The target is an HMA domain-containing protein from Pseudomonadota, possibly one domain of the full protein: MCGEHQHNAACASEPAVSGVRFKVADMTCDHCAGTIRKAFATTMPGTEISIDLASREVTVAGDAAVAAETLRTAGYEPQPIG

The starting binder was a 123-residue nanobody (VHH): QVQLQESGGGLVQAGGSLRLTCALSERNDNIRLLGWFRQPPGKEREFVASLFLAVNIAHYTDSVKGRFTISRDNAENTLYLQMNSLKTEDTAVYYCAAGALLGAGPHGFKVYWGQGTQVTVSS

Modelled complex:
Amino acid sequence: MCGEHQHNAACASEPAVSGVRFKVADMTCDHCAGTIRKAFATTMPGTEISIDLASREVTVAGDAAVAAETLRTAGYEPQPIG
Amino acid sequence: QVQLQESGGGLVQAGGSLRLTCALSERNDNIRLLGWFRQPPGKEREFVASLFLAVNIAHYTDSVKGRFTISRDNAENTLYLQMNSLKTEDTAVYYCAAGALLGAGPHGFKVYWGQGTQVTVSS
């Protein structure tokens, strides 16, 4: 997984995830990605997600409302971004 | 520790109805999510329905929308799945699940699972 934010191009090892994007400013700990992935595995299994800890962004190929509530369930407040 | 116990499974004819019940062993303010999953014979466990407790919003897999309803009774600490218009493809072991946020770290979000209840839909 490589950093792609501030509009940098994604690296070849992670294809772009088409979906809704969220800024998650409180993704401040090393464990945040694991917690978020577990919540999505529970609420939206099989849905592609991309987590960029450097830019604090999460991209979800799925329903925006379910994704936002999944992040809140995991303890993170999302801000939709375009 | 949250323990979950399912009940209400059984044998039912196609077109019939069943109501599954999941009793939770304790109130726990850390529980943020309740849900139902199922494992059909010879297949992996799959998502059925979830209830986001903070906003009381339900989410369903497409194959059960309009037929299944997830709900809870907070006073009784009980989760329900009302299953109507049952089809043979709904045959599975049904599991309830609770997702809890216990803090930061790699184990901050924990999922507790029940033991399962068998639902068999005959034609």
């Amino acid at each position: 997984m490589c950093g792609e934010h501030q509009h940098n191009a994604a690296c070849a090892s992670e294809p772009a995830v088409s979906g809704v994007r969220f800024k998650v400013a409180d993704m401040t700990c090393d464990h945040c990605a694991g917690t978020i992935r577990k919540a999505f595995a529970t609420t939206m299994p099989g849905t592609e997600i991309s987590i960029d800890l450097a830019s604090r962004e999460v991209t979800v190929a799925g329903d925006a409302a379910v994704a936002a509530e999944t992040l809140r369930t995991a303890g993170y407040e999302p801000q939709p971004i375009g | 520790q949250v323990q979950l116990q399912e009940s209400g499974g059984g044998l039912v004819q196609a077109g019939g109805s069943l109501r599954l019940t999941c009793a939770l062993s304790e109130r726990n303010d850390n529980i943020r999510l309740l849900g139902w999953f199922r494992q059909p014979p010879g297949k992996e466990r799959e998502f059925v329905a979830s209830l986001f407790l903070a906003v009381n919003i339900a989410h369903y897999t497409d194959s059960v929308k309009g037929r299944f309803t997830i709900s809870r009774d907070n006073a009784e600490n009980t989760l329900y799945l009302q299953m109507n218009s049952l089809k043979t493809e709904d045959t599975a072991v049904y599991y309830c699940a609770a997702g809890a946020l216990l803090g930061a770290g790699p184990h901050g979000f924990k999922v507790y699972w029940g033991q399962g209840t068998q639902v068999t839909v005959s034609s």

The site lay mainly on two helical stretches of the target, one carrying T35, K38, A39, T42 and T43, the other V66, E69, T73 and A74. It offered mostly small side chains, threonines especially, and all three CDRs and part of the framework met it. Residues are numbered sequentially along each chain, not by an antibody scheme. All structures and binding outcomes here are in silico predictions, not measurements.

Trial 1 made F109I in CDR3, where the phenylalanine lay against target K38, A39 and T73 and formed a backbone hydrogen bond to K38. Predicted affinity was about the same, and the starting design was kept. The pose shifted, and the isoleucine met target A39, T73 and A74 without the hydrogen bond. Another hydrophobic side chain could apparently serve here.

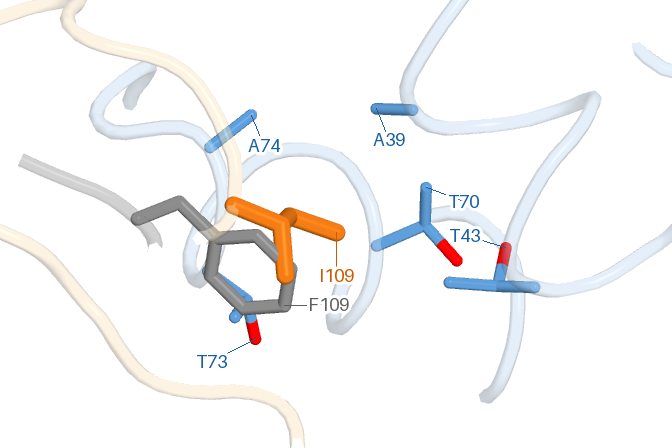
F109I near target A39, T73 and A74, with the old binder laid onto the new pose, the old side chain gray, the new one orange and target residues blue. Throughout, dashed lines are the polar contacts of just the one model drawn; only those that persist from model to model count as bonds in the text.

Trial 2 made F52N in CDR2, replacing a ring that rested on target T43, V66 and E69. The variant was a far poorer predicted binder and had no reliable pose. The ring had spanned both helices, which a short polar amide probably could not do.

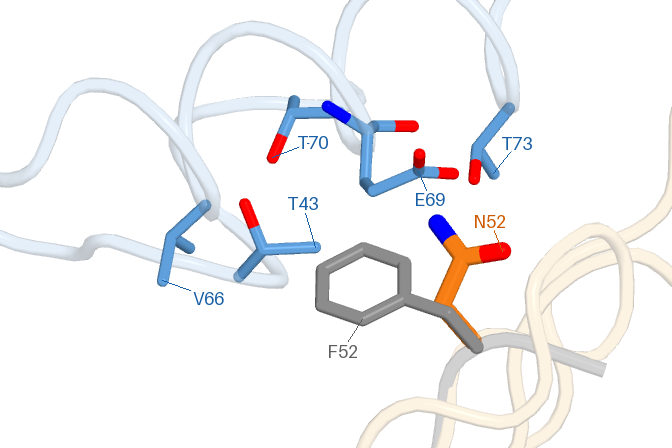
F52N near target T43, V66 and E69, with the variant laid onto the earlier design's pose.

In trial 3, V111S changed a CDR3 valine that only grazed target K38 and T42. It was predicted to bind worse, and its placement became uncertain. Such slight contact hardly explains the loss, though the valine may have helped support the loop.

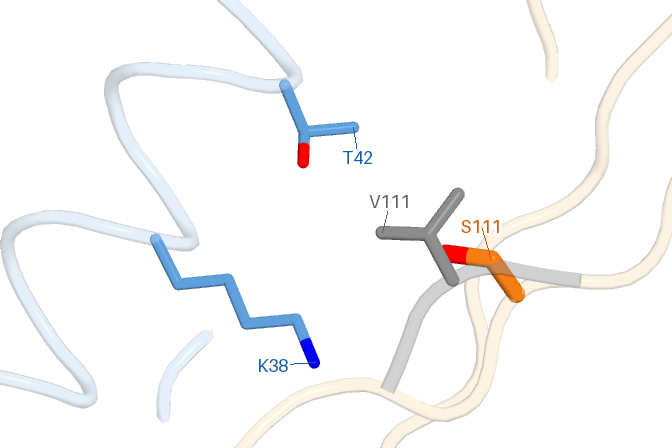
V111S beside target K38 and T42.

Trial 4 combined G108K, F109M and K110I in CDR3. Binder G108 and K110 had brushed target T35 and K38 respectively, while F109 sat on target K38, A39 and T73. The variant scored far below the starting design, without a dependable pose. Changing consecutive residues may have disturbed the loop, but no single mutation could be blamed.

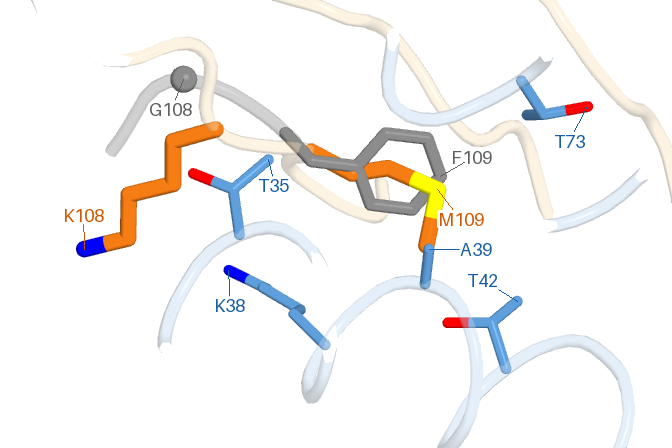
F109M and G108K near target T35, K38, A39 and T73, with the variant laid onto the earlier design's pose.

Trial 5 brought together R32F, G108A and F109I. In CDR1, R32 had leaned on target T73, while G108 and F109 had the contacts just described. Predicted affinity was lower, and the model settled on no clear pose. Since F109I alone had been tolerated, the other mutations, or the combination, were likelier causes.

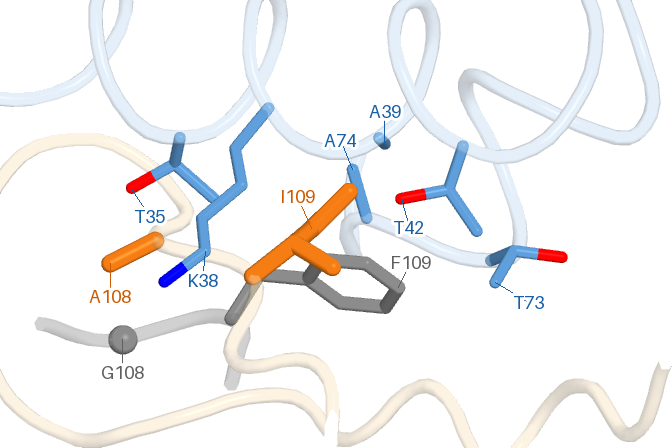
F109I and G108A near target T35, K38, A39 and T73, with the variant laid onto the earlier design's pose.

Trial 6 made I57L at a CDR2 position with no consistent target contact. This was a far better predicted binder and became the best design so far. The leucine reached target A65 and V66, binder F52 added target T70, and binder H59 formed a hydrogen bond to the backbone of target T43. Leucine branches farther from the backbone than isoleucine, which probably let it reach this small hydrophobic patch and seat CDR2 more closely.

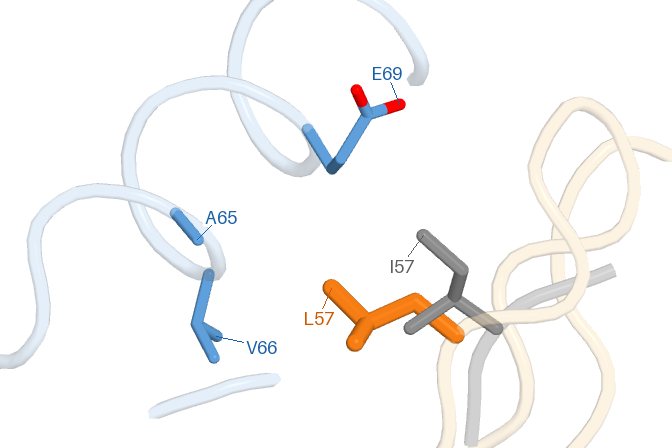
I57L beside target A65, V66 and E69.

Trial 7 added R32Q, G103P and G105A to the I57L design. Binder R32 had rested on target T73, G103 had no lasting contact, and G105 skimmed target T35. The variant scored below the best design so far. The glutamine still met T73, and neither new CDR3 residue engaged the target, although binder H107 gained contacts with target T35 and G75. The contacts gave no clear reason for the decline.

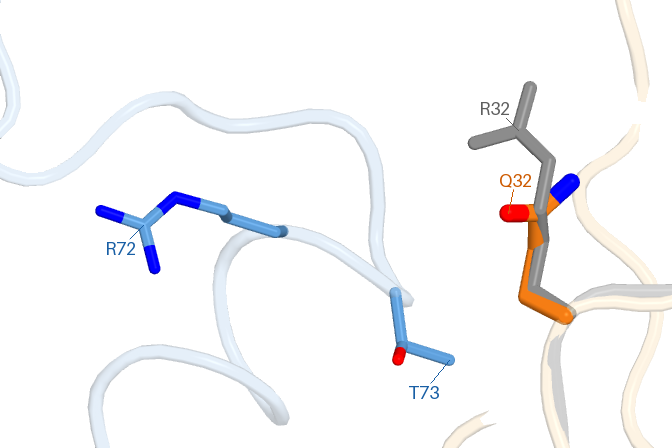
R32Q beside target R72 and T73.

Trial 8 tested R32Q alone, again replacing the arginine on target T73. It was predicted to bind worse. The glutamine kept that contact, so the cause was not evident, but this mutation could have been enough to account for trial 7.

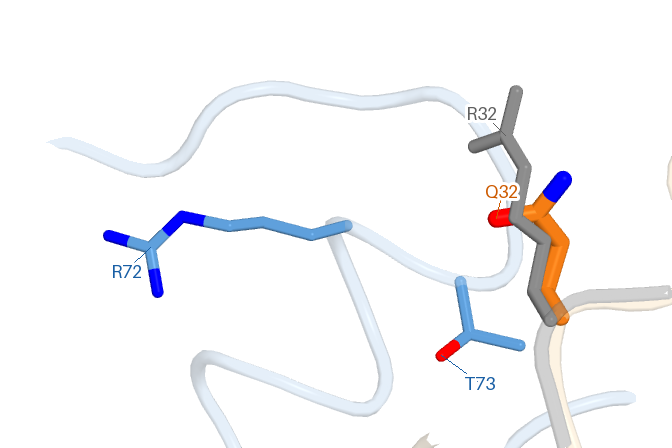
R32Q on its own, with target R72 and T73.

Trial 9 combined N56G in CDR2 with G99I and V111I in CDR3. Neither N56 nor G99 had held a target contact, and V111 lay at the fringe of target K38 and T42. Predicted affinity was higher, and all three mutations were carried forward. Binder I99 now packed against target T73, I111 lightly touched target T42, and G56 made no steady contact. Binder L33 also gained T73, while F109 traded it for target T35 and A74. Hydrophobic cover for the threonine's methyl group was a plausible benefit, though no mutation was isolated.

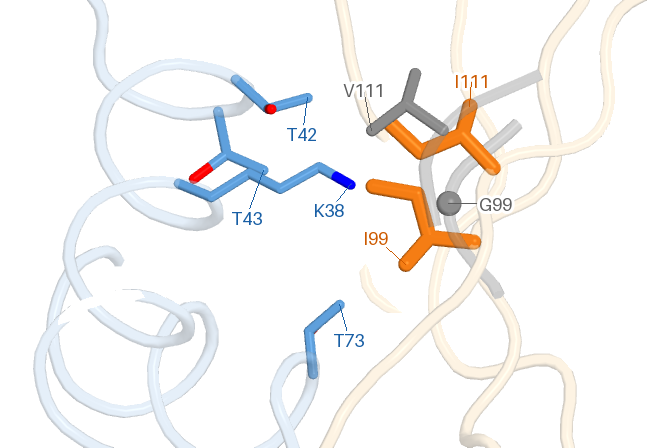
G99I and V111I with target K38, T42, T43 and T73.

Trial 10 made L33V in CDR1, where the leucine sat against target T43 and T73. The variant scored above its parent and became the best design so far. Valine kept both contacts, binder S50 gained a hydrogen bond to the backbone of target T43, and binder F52 regained contact with T43. A few contacts were lost, including binder L57 with target A65. The shorter side chain may have let its neighbors draw closer.

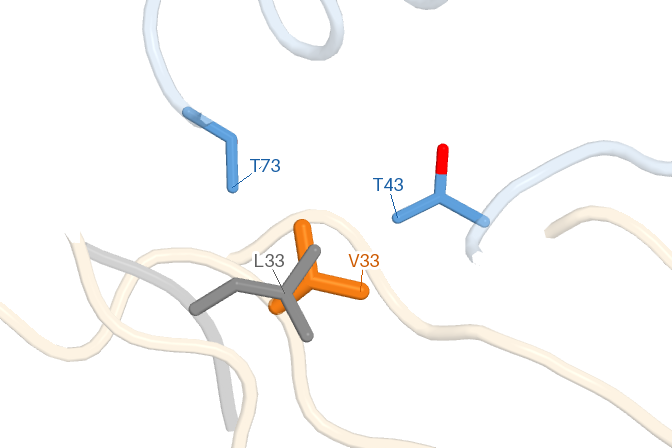
L33V beside target T43 and T73.

Trial 11 introduced S50Q, L57Y and G108H. Binder S50 had bonded to the backbone of target T43, L57 had covered target V66, and G108 now shared a backbone-to-backbone hydrogen bond with target A74. Predicted affinity was far lower. Q50 and Y57 preserved their predecessors' contacts, but H108 lost the A74 bond, and binder V33 and F47 came away from target T43. Each replacement was larger, so crowding was plausible, though its source was unresolved.

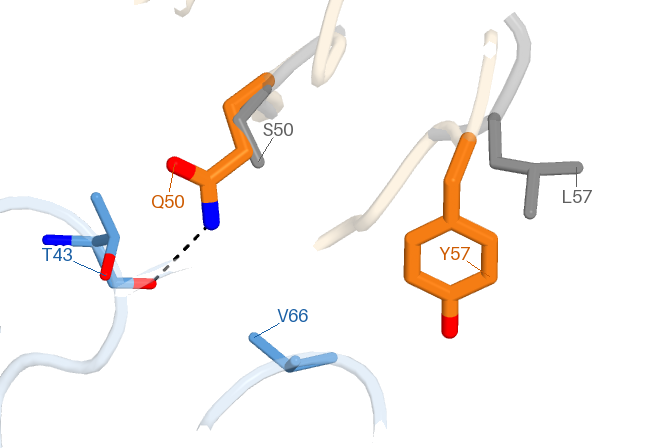
L57Y and S50Q near target T43 and V66, with the old binder laid onto the new pose.

Trial 12 grouped R32Q, A54R and G105V. Binder R32 by then lay along target R72 and T73, A54 just reached target E69, and G105 had no regular contact. The variant scored level with the best design so far and was not kept. Q32 held only T73, and V105 stayed clear of the target. Binder R54 formed a salt bridge with target E69 but also lay against the like-charged target R72. The bridge may have offset the cost of R32Q, although G105V could also have contributed.

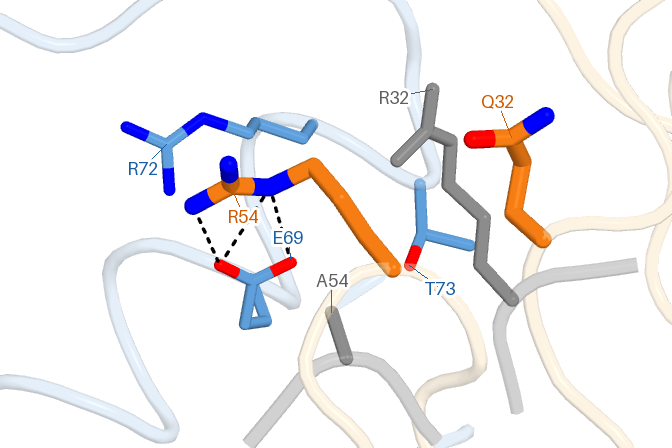
R32Q and A54R with target E69, R72 and T73.

Trial 13 made A54R alone, at the edge of target E69. Predicted affinity was essentially unchanged, and the alanine stayed. This time the arginine only grazed E69, so the salt bridge apparently depended on its context.

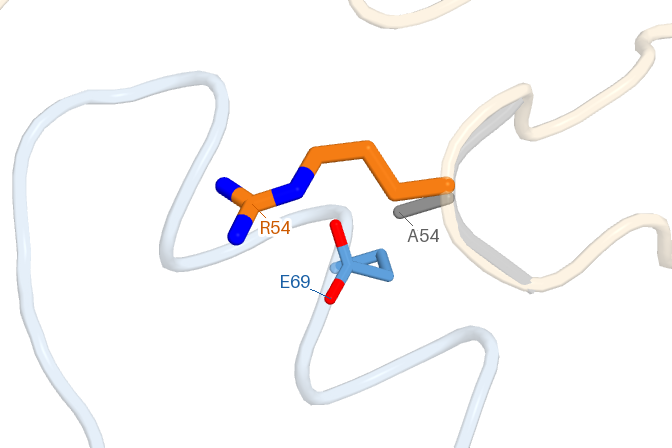
A54R beside target E69.

Trial 14 applied R32Q alone to the best design so far, removing the arginine from target R72 and T73. The result was a poorer predicted binder. The glutamine touched only T73, and binder V33 and S50 lost their contacts with target T43. Arginine's length may have helped position the binder, although lost R72 contact could not explain trial 8.

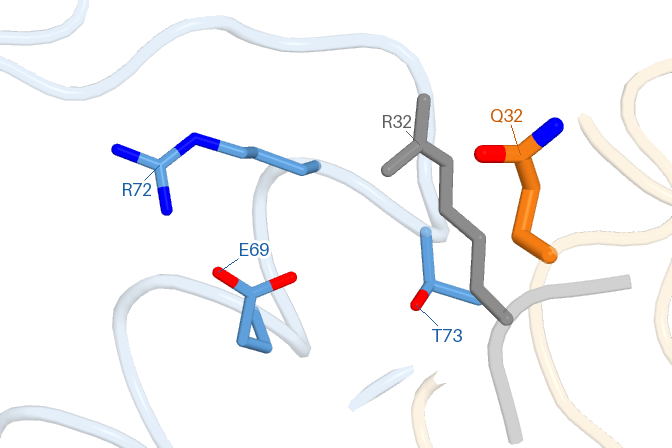
R32Q near target E69, R72 and T73.

In trial 15, S50K replaced the serine bonded to the backbone of target T43. It was predicted to bind far worse, and no trustworthy pose emerged. A long, charged side chain probably did not fit so near the target backbone, in keeping with possible crowding by glutamine in trial 11.

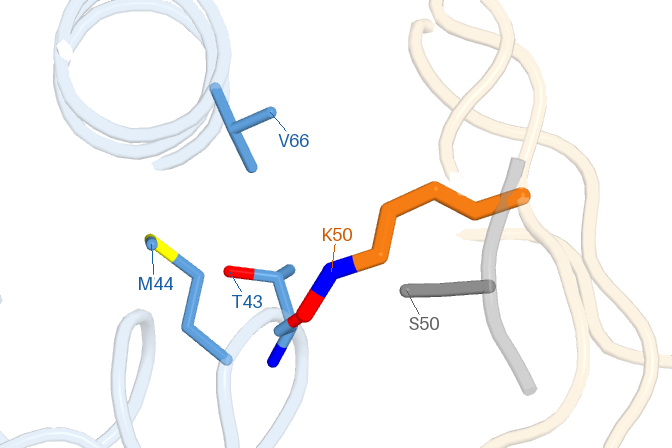
S50K near target T43, M44 and V66.

Trial 16 made A54V, again where the alanine brushed target E69. It was an equally good predicted binder and was not adopted. The valine packed against E69, while binder I99 lost target T73, as it had with A54R alone. Position 54 seemed tolerant, with little to gain.

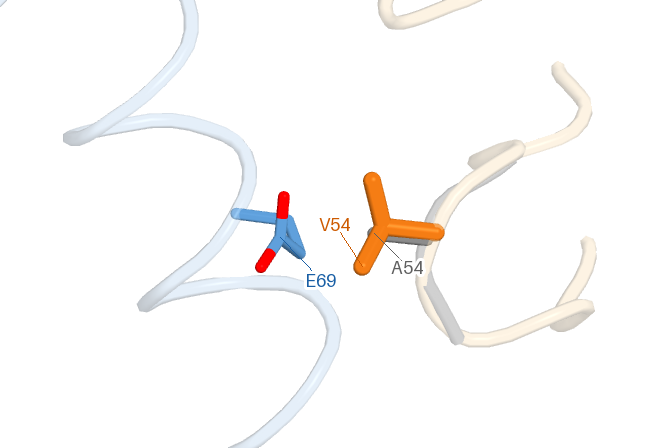
A54V beside target E69.

Trial 17 made F109R, replacing a ring that now contacted target K38, A39, T42, T73 and A74. Predicted affinity was far lower. The arginine only skimmed T42 and T73, binder H107 left target G75 and Y76, and binder G108 lost its bond to target A74. Unlike the isoleucine of trial 1, a positive charge probably suited neither this largely nonpolar patch nor the neighboring lysine.

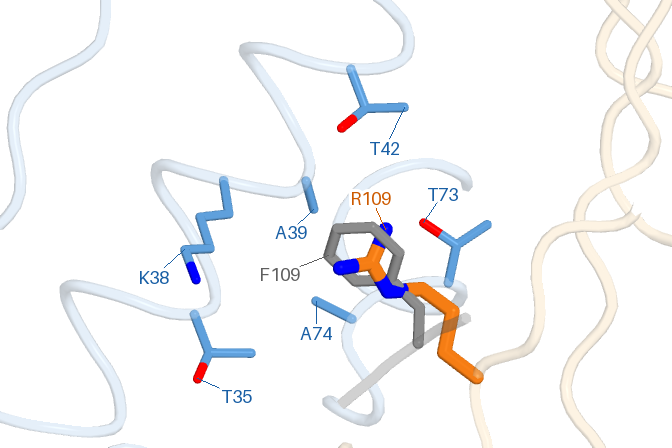
F109R among target K38, A39, T42, T73 and A74.

Trial 18 made G108R at the glycine whose backbone bonded to that of target A74. The variant scored below the best design so far. The arginine kept only faint contact with A74, and binder F109 slipped from target T42 and T73. Glycine probably allowed a close approach or a backbone bend that side chains hindered.

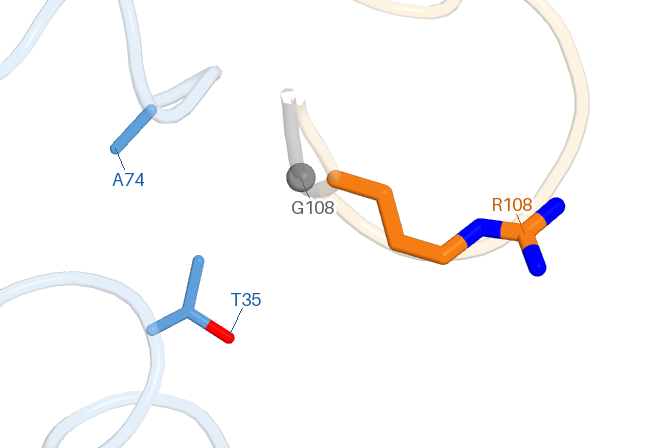
G108R near target T35 and A74.

Trial 19 combined V33R, V55K and G108L. Binder V33 had sat on target T43 and T73, V55 on target E69, and G108 against the backbone of target A74. The variant was a far poorer predicted binder, with no convincing pose. Crowding at position 33 or 108 would fit earlier results, but the separate effects were unknown.

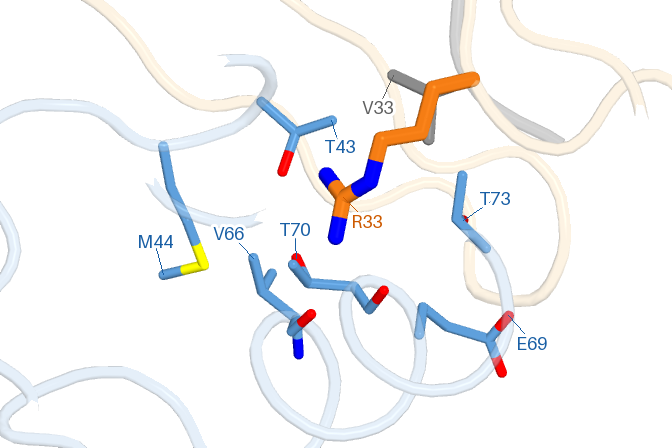
V33R near target T43 and T73, with the variant laid onto the earlier design's pose.

The best design overall came from trial 10 and carried L33V, N56G, I57L, G99I and V111I. It was predicted to bind far better than the starting design, with a confidently modelled interface: QVQLQESGGGLVQAGGSLRLTCALSERNDNIRVLGWFRQPPGKEREFVASLFLAVGLAHYTDSVKGRFTISRDNAENTLYLQMNSLKTEDTAVYYCAAIALLGAGPHGFKIYWGQGTQVTVSS

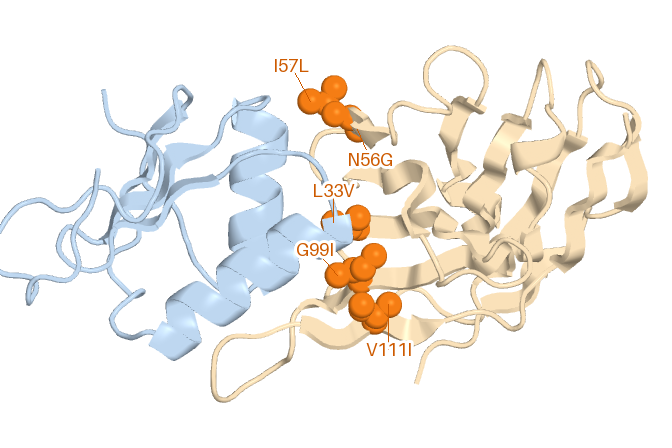
The whole final complex, with the target pale blue, the binder pale orange and the side chains that differ from the start as orange spheres.

For this target, the predictions favor closely fitted hydrophobic side chains across both helices. Binder F52 spanned target T43, V66, E69 and T70, and leucine at binder position 57, on target V66, was preferred to isoleucine. Binder position 109 needed a hydrophobic residue for the patch around target A39, T73 and A74. Target T73 was also covered by binder V33, I99 and L101, with valine preferred to leucine at 33. Arginine was favored over glutamine at binder position 32, and valine or isoleucine at 111 appeared in the better designs.

The predictions also favor small residues where the binder meets the target backbone: serine at 50, bonded to target T43, and glycine at 108, bonded to target A74. Every design that replaced either had lower predicted affinity, though only S50K and G108R were tested alone. Binder H59 and H107 added hydrogen bonds to target P45 and Y76 but were never varied. The changes to avoid are bulk at binder positions 50 and 108, a small polar residue at 52 or 111, and a positive charge at 109. Reaching for target E69 from binder position 54 brought no predicted gain on its own.